User: The target is the head completion adaptor from Schizotequatrovirus, and the site is a helical surface. The binder is a nanobody, numbered sequentially along its chain.

Target sequence: MDIGTLTALCERAALLSVHLPVEKRDRCLSMIDVLLANSYWPDLKIGGWLEHIITVCIENGITTIDAEREFSRPIKHAYYRSIGLEPPVTIDLSRAP

Starting nanobody: EVQLVESGGGLVQPGGSLRLSCAASGRTISTLTNAWYRQAPGKGRELVAGITTSGYTTYADSVKGRFTISRDNAKNTLYLQMNSLRPEDTAVYYCVAAEPRGIGRLLSGNGAAGYWGQGTLVTVSS

Folding the sequences together gives this model.
């Protein structure tokens, strides 16, 4: 993943993670530092870790997040571009072709 | 080699306001994640507020709505505006900065990651 894109996503995820209970906070912040050290990982792997962190945040009552706009969409745009494609204009992630 | 110098601490009555300043040198503050930490007597260090390279902010629940983190890039200075101060806000306040790669350690308060000022004392007492 482009380091600029990764850094922006990780910074935002870190600011959300500080509001988690201590054990979950420390785990998610540790995962973020690992992501920042491994920008060369496949974009789907990086995206999976970020989606996990965001899911933990939402499950623990962090409700001020626009997960689609702030995370899911940028992660998908990064993935489609890594395989030489343009992201779809209208995205239905959970539906059949 | 980033150097951080805090100022603006002092004695203030409950309900009062203070503005803390943190003058940075050696590096442009906007290229770093910046934070304010505090440490009350006999307590561990606590994150008060953070601001990322992209300008996103976060606040501890105990200060949200009362404190505001900001920075002035032209002056290379980080600020903490503290309003509606309470006796439990009494602490030494630290300016902290870290490389983006160190944000997880900075925000968890773990280890020596990042650059720390020497602190400024805020006492809220009648």
């Amino acid at each position: 993943m482009d380091i600029g894109t990764l850094t922006a996503l990780c910074e935002r995820a870190a600011l959300l993670s500080v509001h988690l209970p201590v054990e979950k906070r420390d785990r998610c912040l540790s995962m973020i530092d690992v992501l920042l050290a491994n920008s060369y990982w496949p974009d789907l792997k990086i995206g999976g870790w970020l989606e996990h962190i965001i899911t933990v945040c939402i499950e623990n009552g962090i409700t001020t997040i626009d997960a689609e706009r702030e995370f899911s969409r940028p992660i998908k745009h990064a993935y489609y571009r890594s395989i030489g494609l343009e992201p779809p204009v209208t995205i239905d992630l959970s539906r059949a072709p | 080699e980033v150097q951080l110098v805090e100022s603006g601490g002092g004695l203030v009555q409950p309900g009062g306001s203070l503005r803390l300043s943190c003058a940075a040198s050696g590096r442009t503050i906007s290229t770093l994640t910046n934070a304010w930490y505090r440490q009350a007597p006999g307590k561990g260090r606590e994150l008060v507020a953070g601001i990322t390279t992209s300008g996103y902010t976060t606040y501890a629940d105990s200060v949200k709505g009362r404190f505001t983190i900001s920075r002035d890039n032209a002056k290379n200075t980080l600020y903490l505006q503290m309003n509606s101060l309470r006796p439990e806000d009494t602490a030494v306040y630290y300016c902290v900065a870290a490389e983006p790669r160190g944000i997880g350690r900075l925000l968890s308060g773990n280890g020596a990651a990042g650059y720390w000022g020497q602190g400024t004392l805020v006492t809220v007492s009648s």

How do they meet?

Reply: All structures and binding outcomes here are computed predictions, not measurements. In the binder's CDR2, T53 and S54 hydrogen-bond to target E11, and T58 to target H19 and the L15 backbone. In CDR3, I103 and L107 cover a nonpolar patch around target A14, while the G104 and R105 backbones bond to target D33. This is the baseline until a design improves on it.

User: Binder T33 grazes target E11, and binder Y56 rests against target R12 and L15. If T33->A/Y56->F were made, would binding suffer?

Reply: No, it is predicted to hold steady, so the baseline stays. A33 still grazes target E11, F56 keeps only target R12, and binder S54 loses its bond to E11. The lost contacts appear dispensable here.

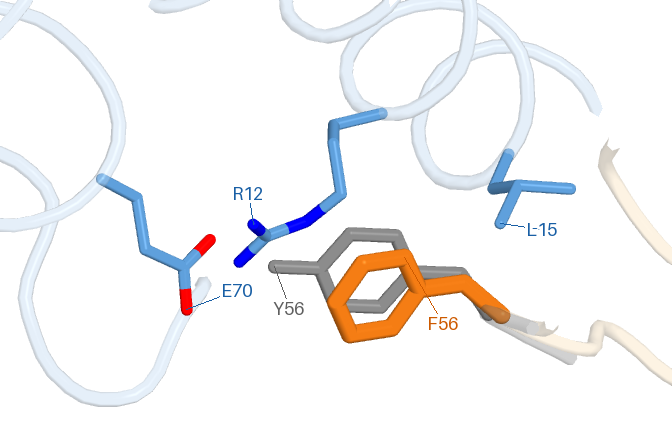
Binder Y56->F is shown with the old side chain gray, the new one orange, and target R12, L15 and E70 blue. In every panel, a dashed line is a polar contact in that particular model; the text counts only contacts that most of the models share.

User: Binder Y59 brushes target H19, and binder S108 brushes target R25, D26 and L29. Tell me plainly whether Y59->V/S108->Y helps or harms binding.

Reply: It harms predicted binding severely. No reliable pose emerges. Tyrosine may crowd the interface, but either replacement could be responsible.

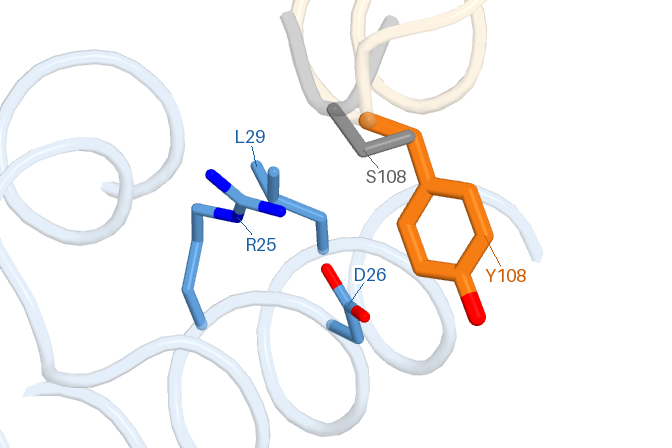
Binder S108->Y is shown with target R25, D26 and L29.

User: Would you expect T33->N, at the CDR1 position grazing target E11, to help the binder engage?

Reply: Yes, it is predicted to help, and it becomes the baseline. Binder N33 still hardly meets E11, but binder T52 and Y56 gain hydrogen bonds to target E11 and R12, respectively. The benefit may be indirect, through the positioning of CDR2.

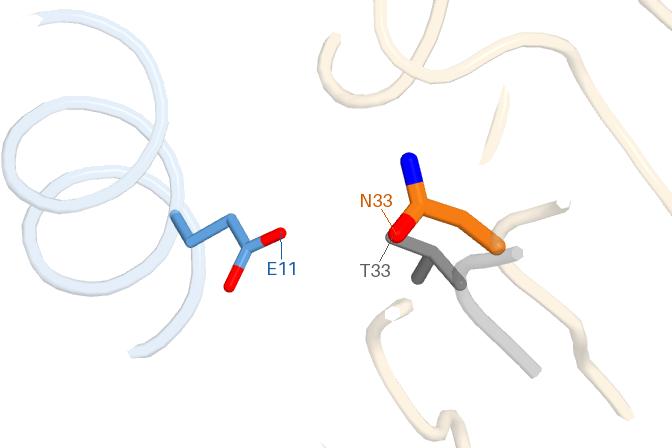
Binder T33->N is shown with target E11.

User: Binder G104 hydrogen-bonds through its backbone to target D33. Should G104->D be avoided?

Reply: Yes, predicted binding drops sharply, and the binder cannot be placed with confidence. There may be no room for a side chain, and a carboxylate beside target D33 could add repulsion.

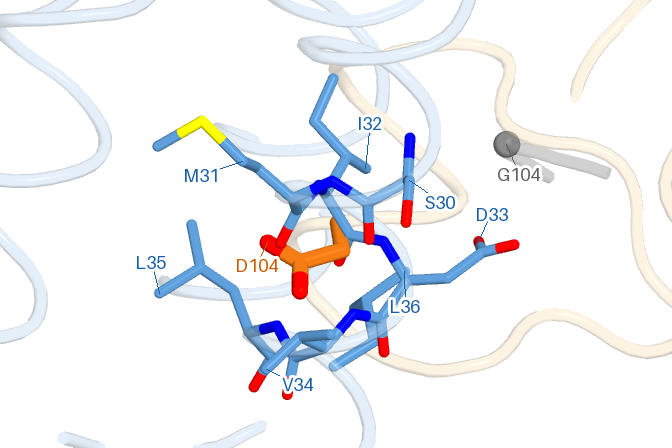
Binder G104->D is laid onto the earlier pose, with target I32, D33 and L36.

User: Binder T53 hydrogen-bonds to target E11, and binder N110 just reaches target D26. Weaker or stronger with T53->Y/N110->Q?

Reply: Weaker, in the prediction. Y53 lies against target T7 and E11 without the hydrogen bond, while Q110 contacts and bonds to target D26. Losing a small hydroxyl partner for E11 may outweigh that gain, though the replacements are not separated.

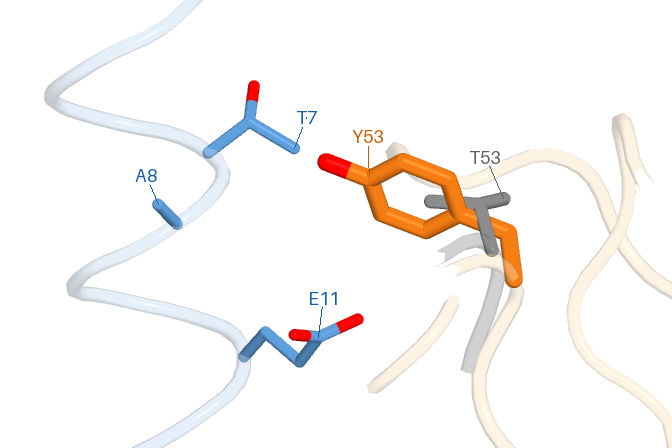
Binder T53->Y is shown with target T7, A8 and E11.

User: Binder P100 skims target L36, and binder G104 has its backbone bond to target D33. Is P100->N/G104->K an improvement?

Reply: No, it is a large predicted regression, without a dependable pose. Lysine would complement the charge of target D33 but may not fit, and removing proline could also loosen the loop.

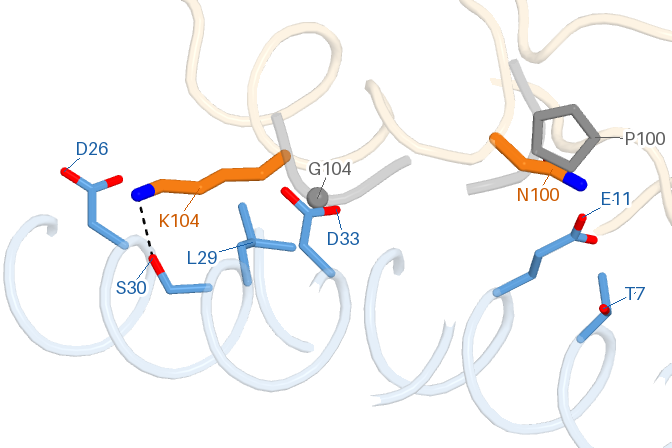
Binder P100->N/G104->K is shown with target E11, D26, L29 and D33.

User: If G104->T were made, at that same backbone contact with target D33, would binding suffer?

Reply: Yes, modelled binding suffers greatly. T104 sits against target L29, I32 and D33 and hydrogen-bonds to D33. Binder N33 gains a bond to target E11, and binder L107 reaches target L15. However, binder T52 and S54 lose their bonds to E11, and binder Y56 its bond to target R12. Accommodating a side chain seems to shift the binder at CDR2's expense.

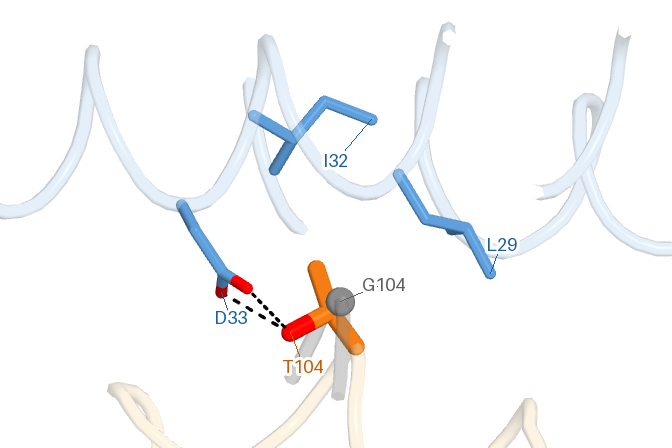
Binder G104->T is shown with target L29, I32 and D33.

User: Binder S108 now rests against target L29. Does S108->W help or harm?

Reply: It harms predicted binding badly, leaving no trustworthy pose. The indole is probably too bulky, which also fits the earlier design with tyrosine here.

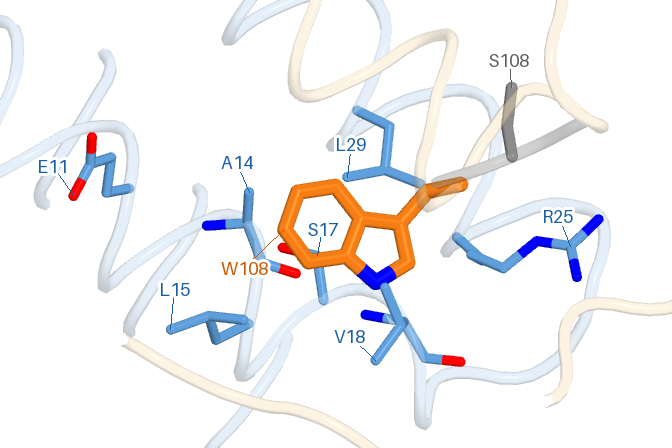
Binder S108->W is laid onto the earlier pose, with target A14, V18, R25 and L29.

User: Binder G109 has no consistent target contact. Would you expect G109->S to help?

Reply: Yes, it is expected to help, and it joins T33->N in the baseline. S109 hydrogen-bonds to target D26 through backbone and side chain, and binder L107 gains a backbone bond to target R25, although binder Y56 loses its bond to target R12. Serine's hydroxyl suits a carboxylate and plausibly anchors a loose stretch of CDR3.

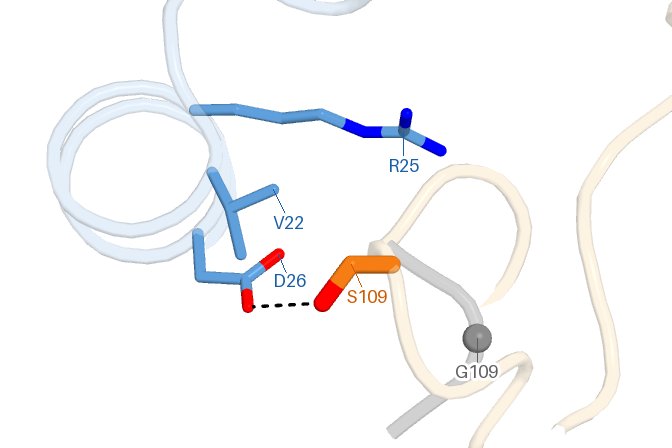
Binder G109->S is shown with target V22, R25 and D26, the old binder laid onto the new pose.

User: Binder I103 lies against target E11 and A14. Should I103->L be avoided?

Reply: Not necessarily; it is predicted to be neutral, and the baseline stays. Leucine keeps those contacts, though binder T52 loses touch with target L15, and binder T58 its bond to target H19. A similarly sized hydrophobic side chain apparently serves equally well.

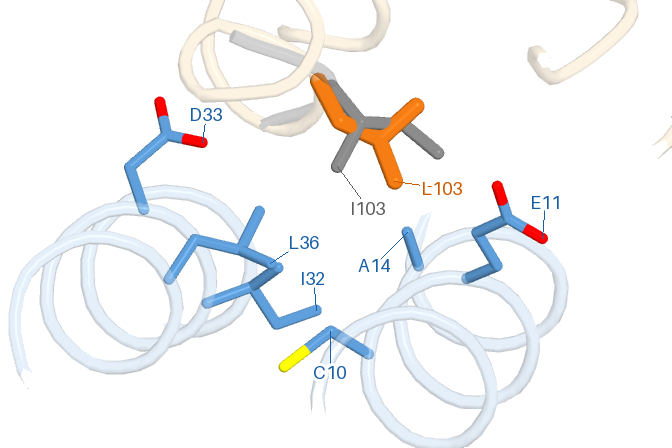
Binder I103->L is shown with target E11, A14, I32 and L36.

User: Binder S54 hydrogen-bonds to target E11. Weaker or stronger with S54->G?

Reply: Neither, by prediction, so serine remains. G54 bonds to target E11 through its backbone, which may make up for the missing hydroxyl.

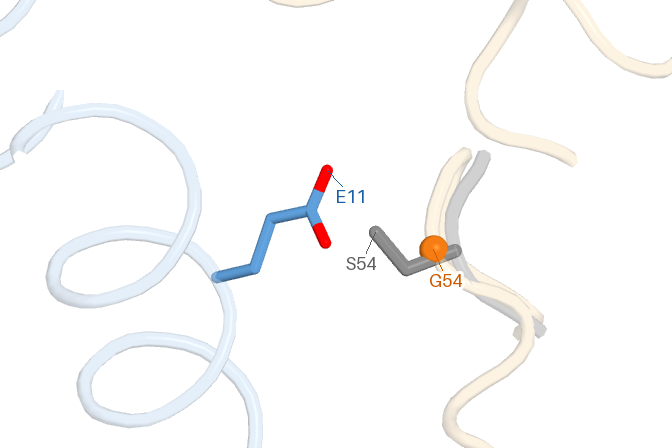
Binder S54->G is shown with target E11.

User: Binder L107 nestles among target A14, V18 and L29, with a backbone bond to target R25. Does L107->V represent an improvement?

Reply: No, it is a major computed regression, and the pose becomes uncertain. Valine is hydrophobic too, but it is shorter and branches nearer the backbone, so it probably cannot fill this patch.

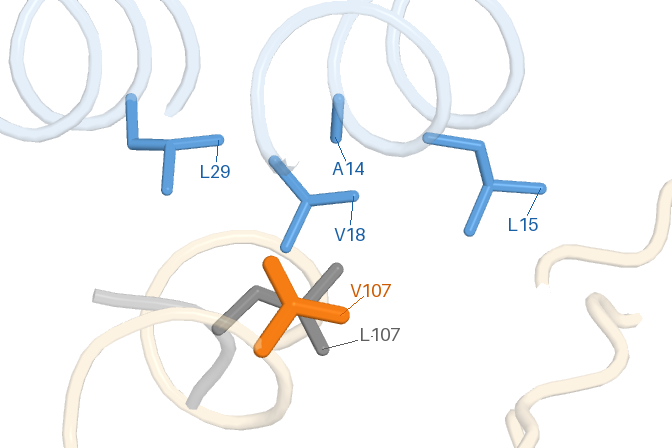
Binder L107->V is shown with target A14, L15, V18 and L29.

User: Binder S109 holds target D26 by backbone and side chain. Would binding suffer with S109->P?

Reply: Yes, predicted binding suffers heavily. P109 leans on target R25 instead. Binder S108 and N110 pick up bonds to target D26, but binder L107 and S108 lose their backbone bonds to R25. Proline lacks both a hydroxyl and a backbone NH, and its ring likely reshapes the loop.

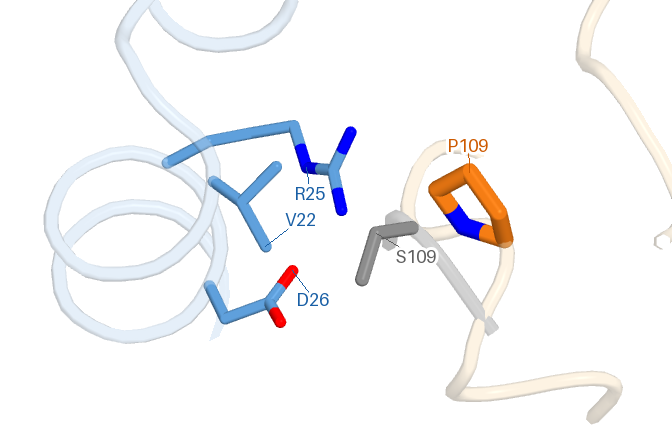
Binder S109->P is shown with target V22, R25 and D26.

User: Back at the binder glycine bonded to target D33, tell me plainly whether G104->K alone helps or harms.

Reply: It does great harm in the prediction, with no credible pose. Lysine is therefore damaging even with binder P100 intact, suggesting that fit matters more than charge here.

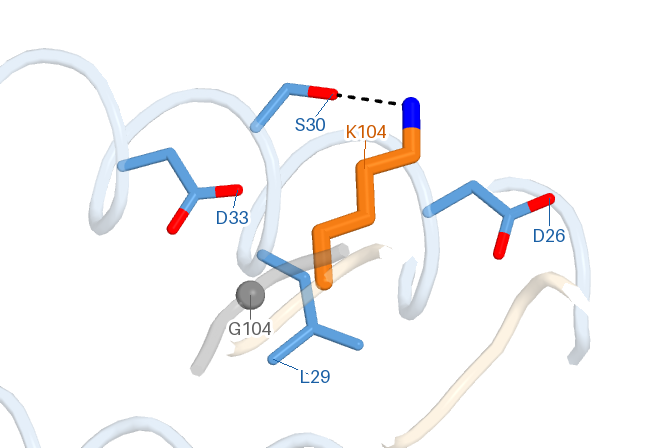
Binder G104->K is shown with target D26, L29, S30 and D33.

User: Would you expect G104->Y to help at this contact with target D33?

Reply: No, it is expected to hinder engagement severely. No clear pose forms, perhaps because the ring keeps the loop's backbone away from the helix.

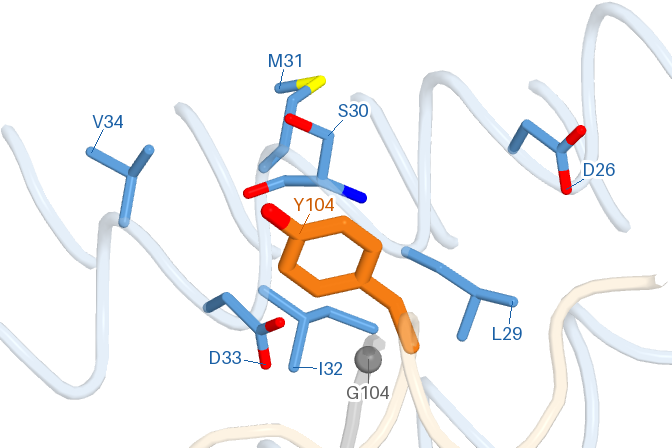
Binder G104->Y is laid onto the earlier pose, with target L29, S30 and D33.

User: Binder I103 contacts target E11 and A14, and the backbone of binder S108 bonds to target R25. Should I103->V/S108->I be avoided?

Reply: Yes, computed binding drops steeply, and the placement is unreliable. Crowding at 108 would match the other designs with large residues there, but shortening 103 could contribute.

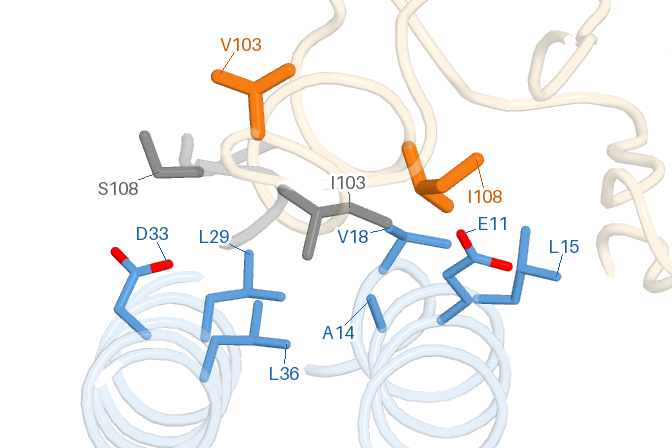
Binder I103->V/S108->I is shown with target E11, A14, V18 and L29.

User: Binder Y56 lies against target R12 and L15, and binder G102 grazes target D33. Weaker or stronger with Y56->G/G102->N?

Reply: Stronger, as modelled, and both replacements enter the baseline. G56 only brushes target L15, N102 only brushes target D33, and binder R105 loses a salt bridge to D33. These contacts do not explain the gain, and neither replacement can be credited alone.

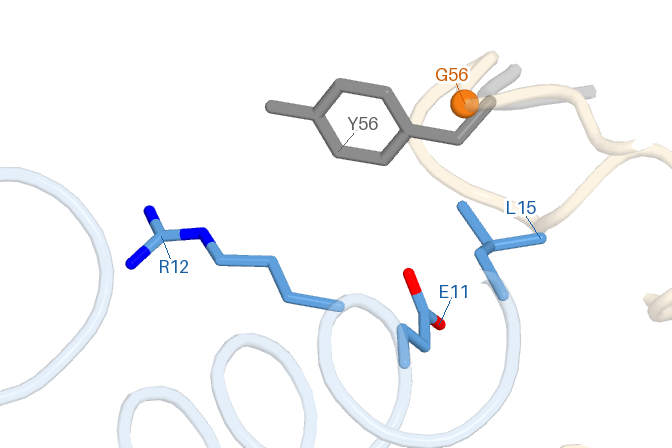
Binder Y56->G is shown with target E11, R12 and L15.

User: Binder G104 still makes its backbone bond to target D33. Is G104->N an improvement?

Reply: No, it is a steep predicted regression, with no convincing pose. Asparagine can often adopt backbone shapes typical of glycine, so lack of space remains a plausible cause.

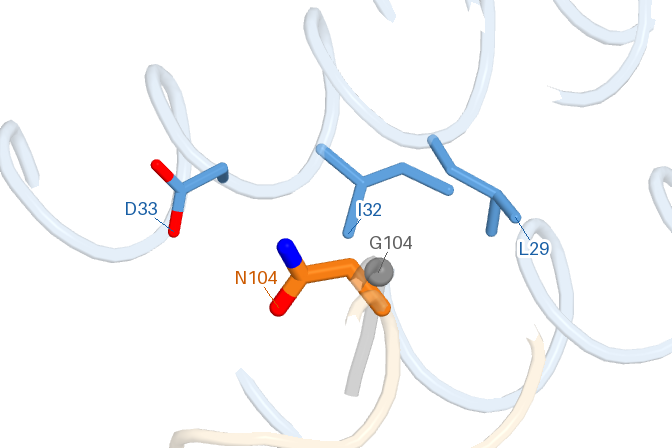
Binder G104->N is shown with target L29, I32 and D33.

User: Which design is best overall?

Reply: The one carrying T33->N/Y56->G/G102->N/G109->S. It is predicted to bind far better than the starting nanobody, with a confidently modelled interface.

Final sequence: EVQLVESGGGLVQPGGSLRLSCAASGRTISTLNNAWYRQAPGKGRELVAGITTSGGTTYADSVKGRFTISRDNAKNTLYLQMNSLRPEDTAVYYCVAAEPRNIGRLLSSNGAAGYWGQGTLVTVSS

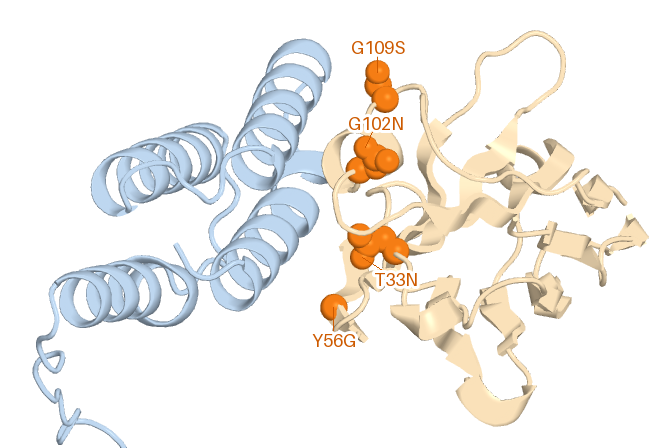
The whole final complex shows the target in pale blue, the binder in pale orange, and side chains that differ from the start as orange spheres.

User: What does this target want from a binder?

Reply: The predictions favor a close-fitting CDR3 with a hydrophobic center. That means leucine at binder 107 against target A14, V18 and L29, and isoleucine or leucine at 103 against target E11 and A14. Around them, the binder's backbone bonds to target D33 from G104 and R105, and to target R25 from L107 and S108. Serine suits 109, where it engages target D26.

In CDR2, they favor small hydrogen-bond donors at binder 52 to 54 around target E11, with glycine's backbone sufficient at 54. Binder T58 contacts target L15, V18 and H19, supported by framework L47 against V18 and framework D61 bonded to H19. Binder N33 and the G56/N102 pair are also favored, despite little direct contact.

They argue against replacing binder G104, enlarging S108, shortening L107 or putting proline at 109, and less certainly against a bulky ring at 53.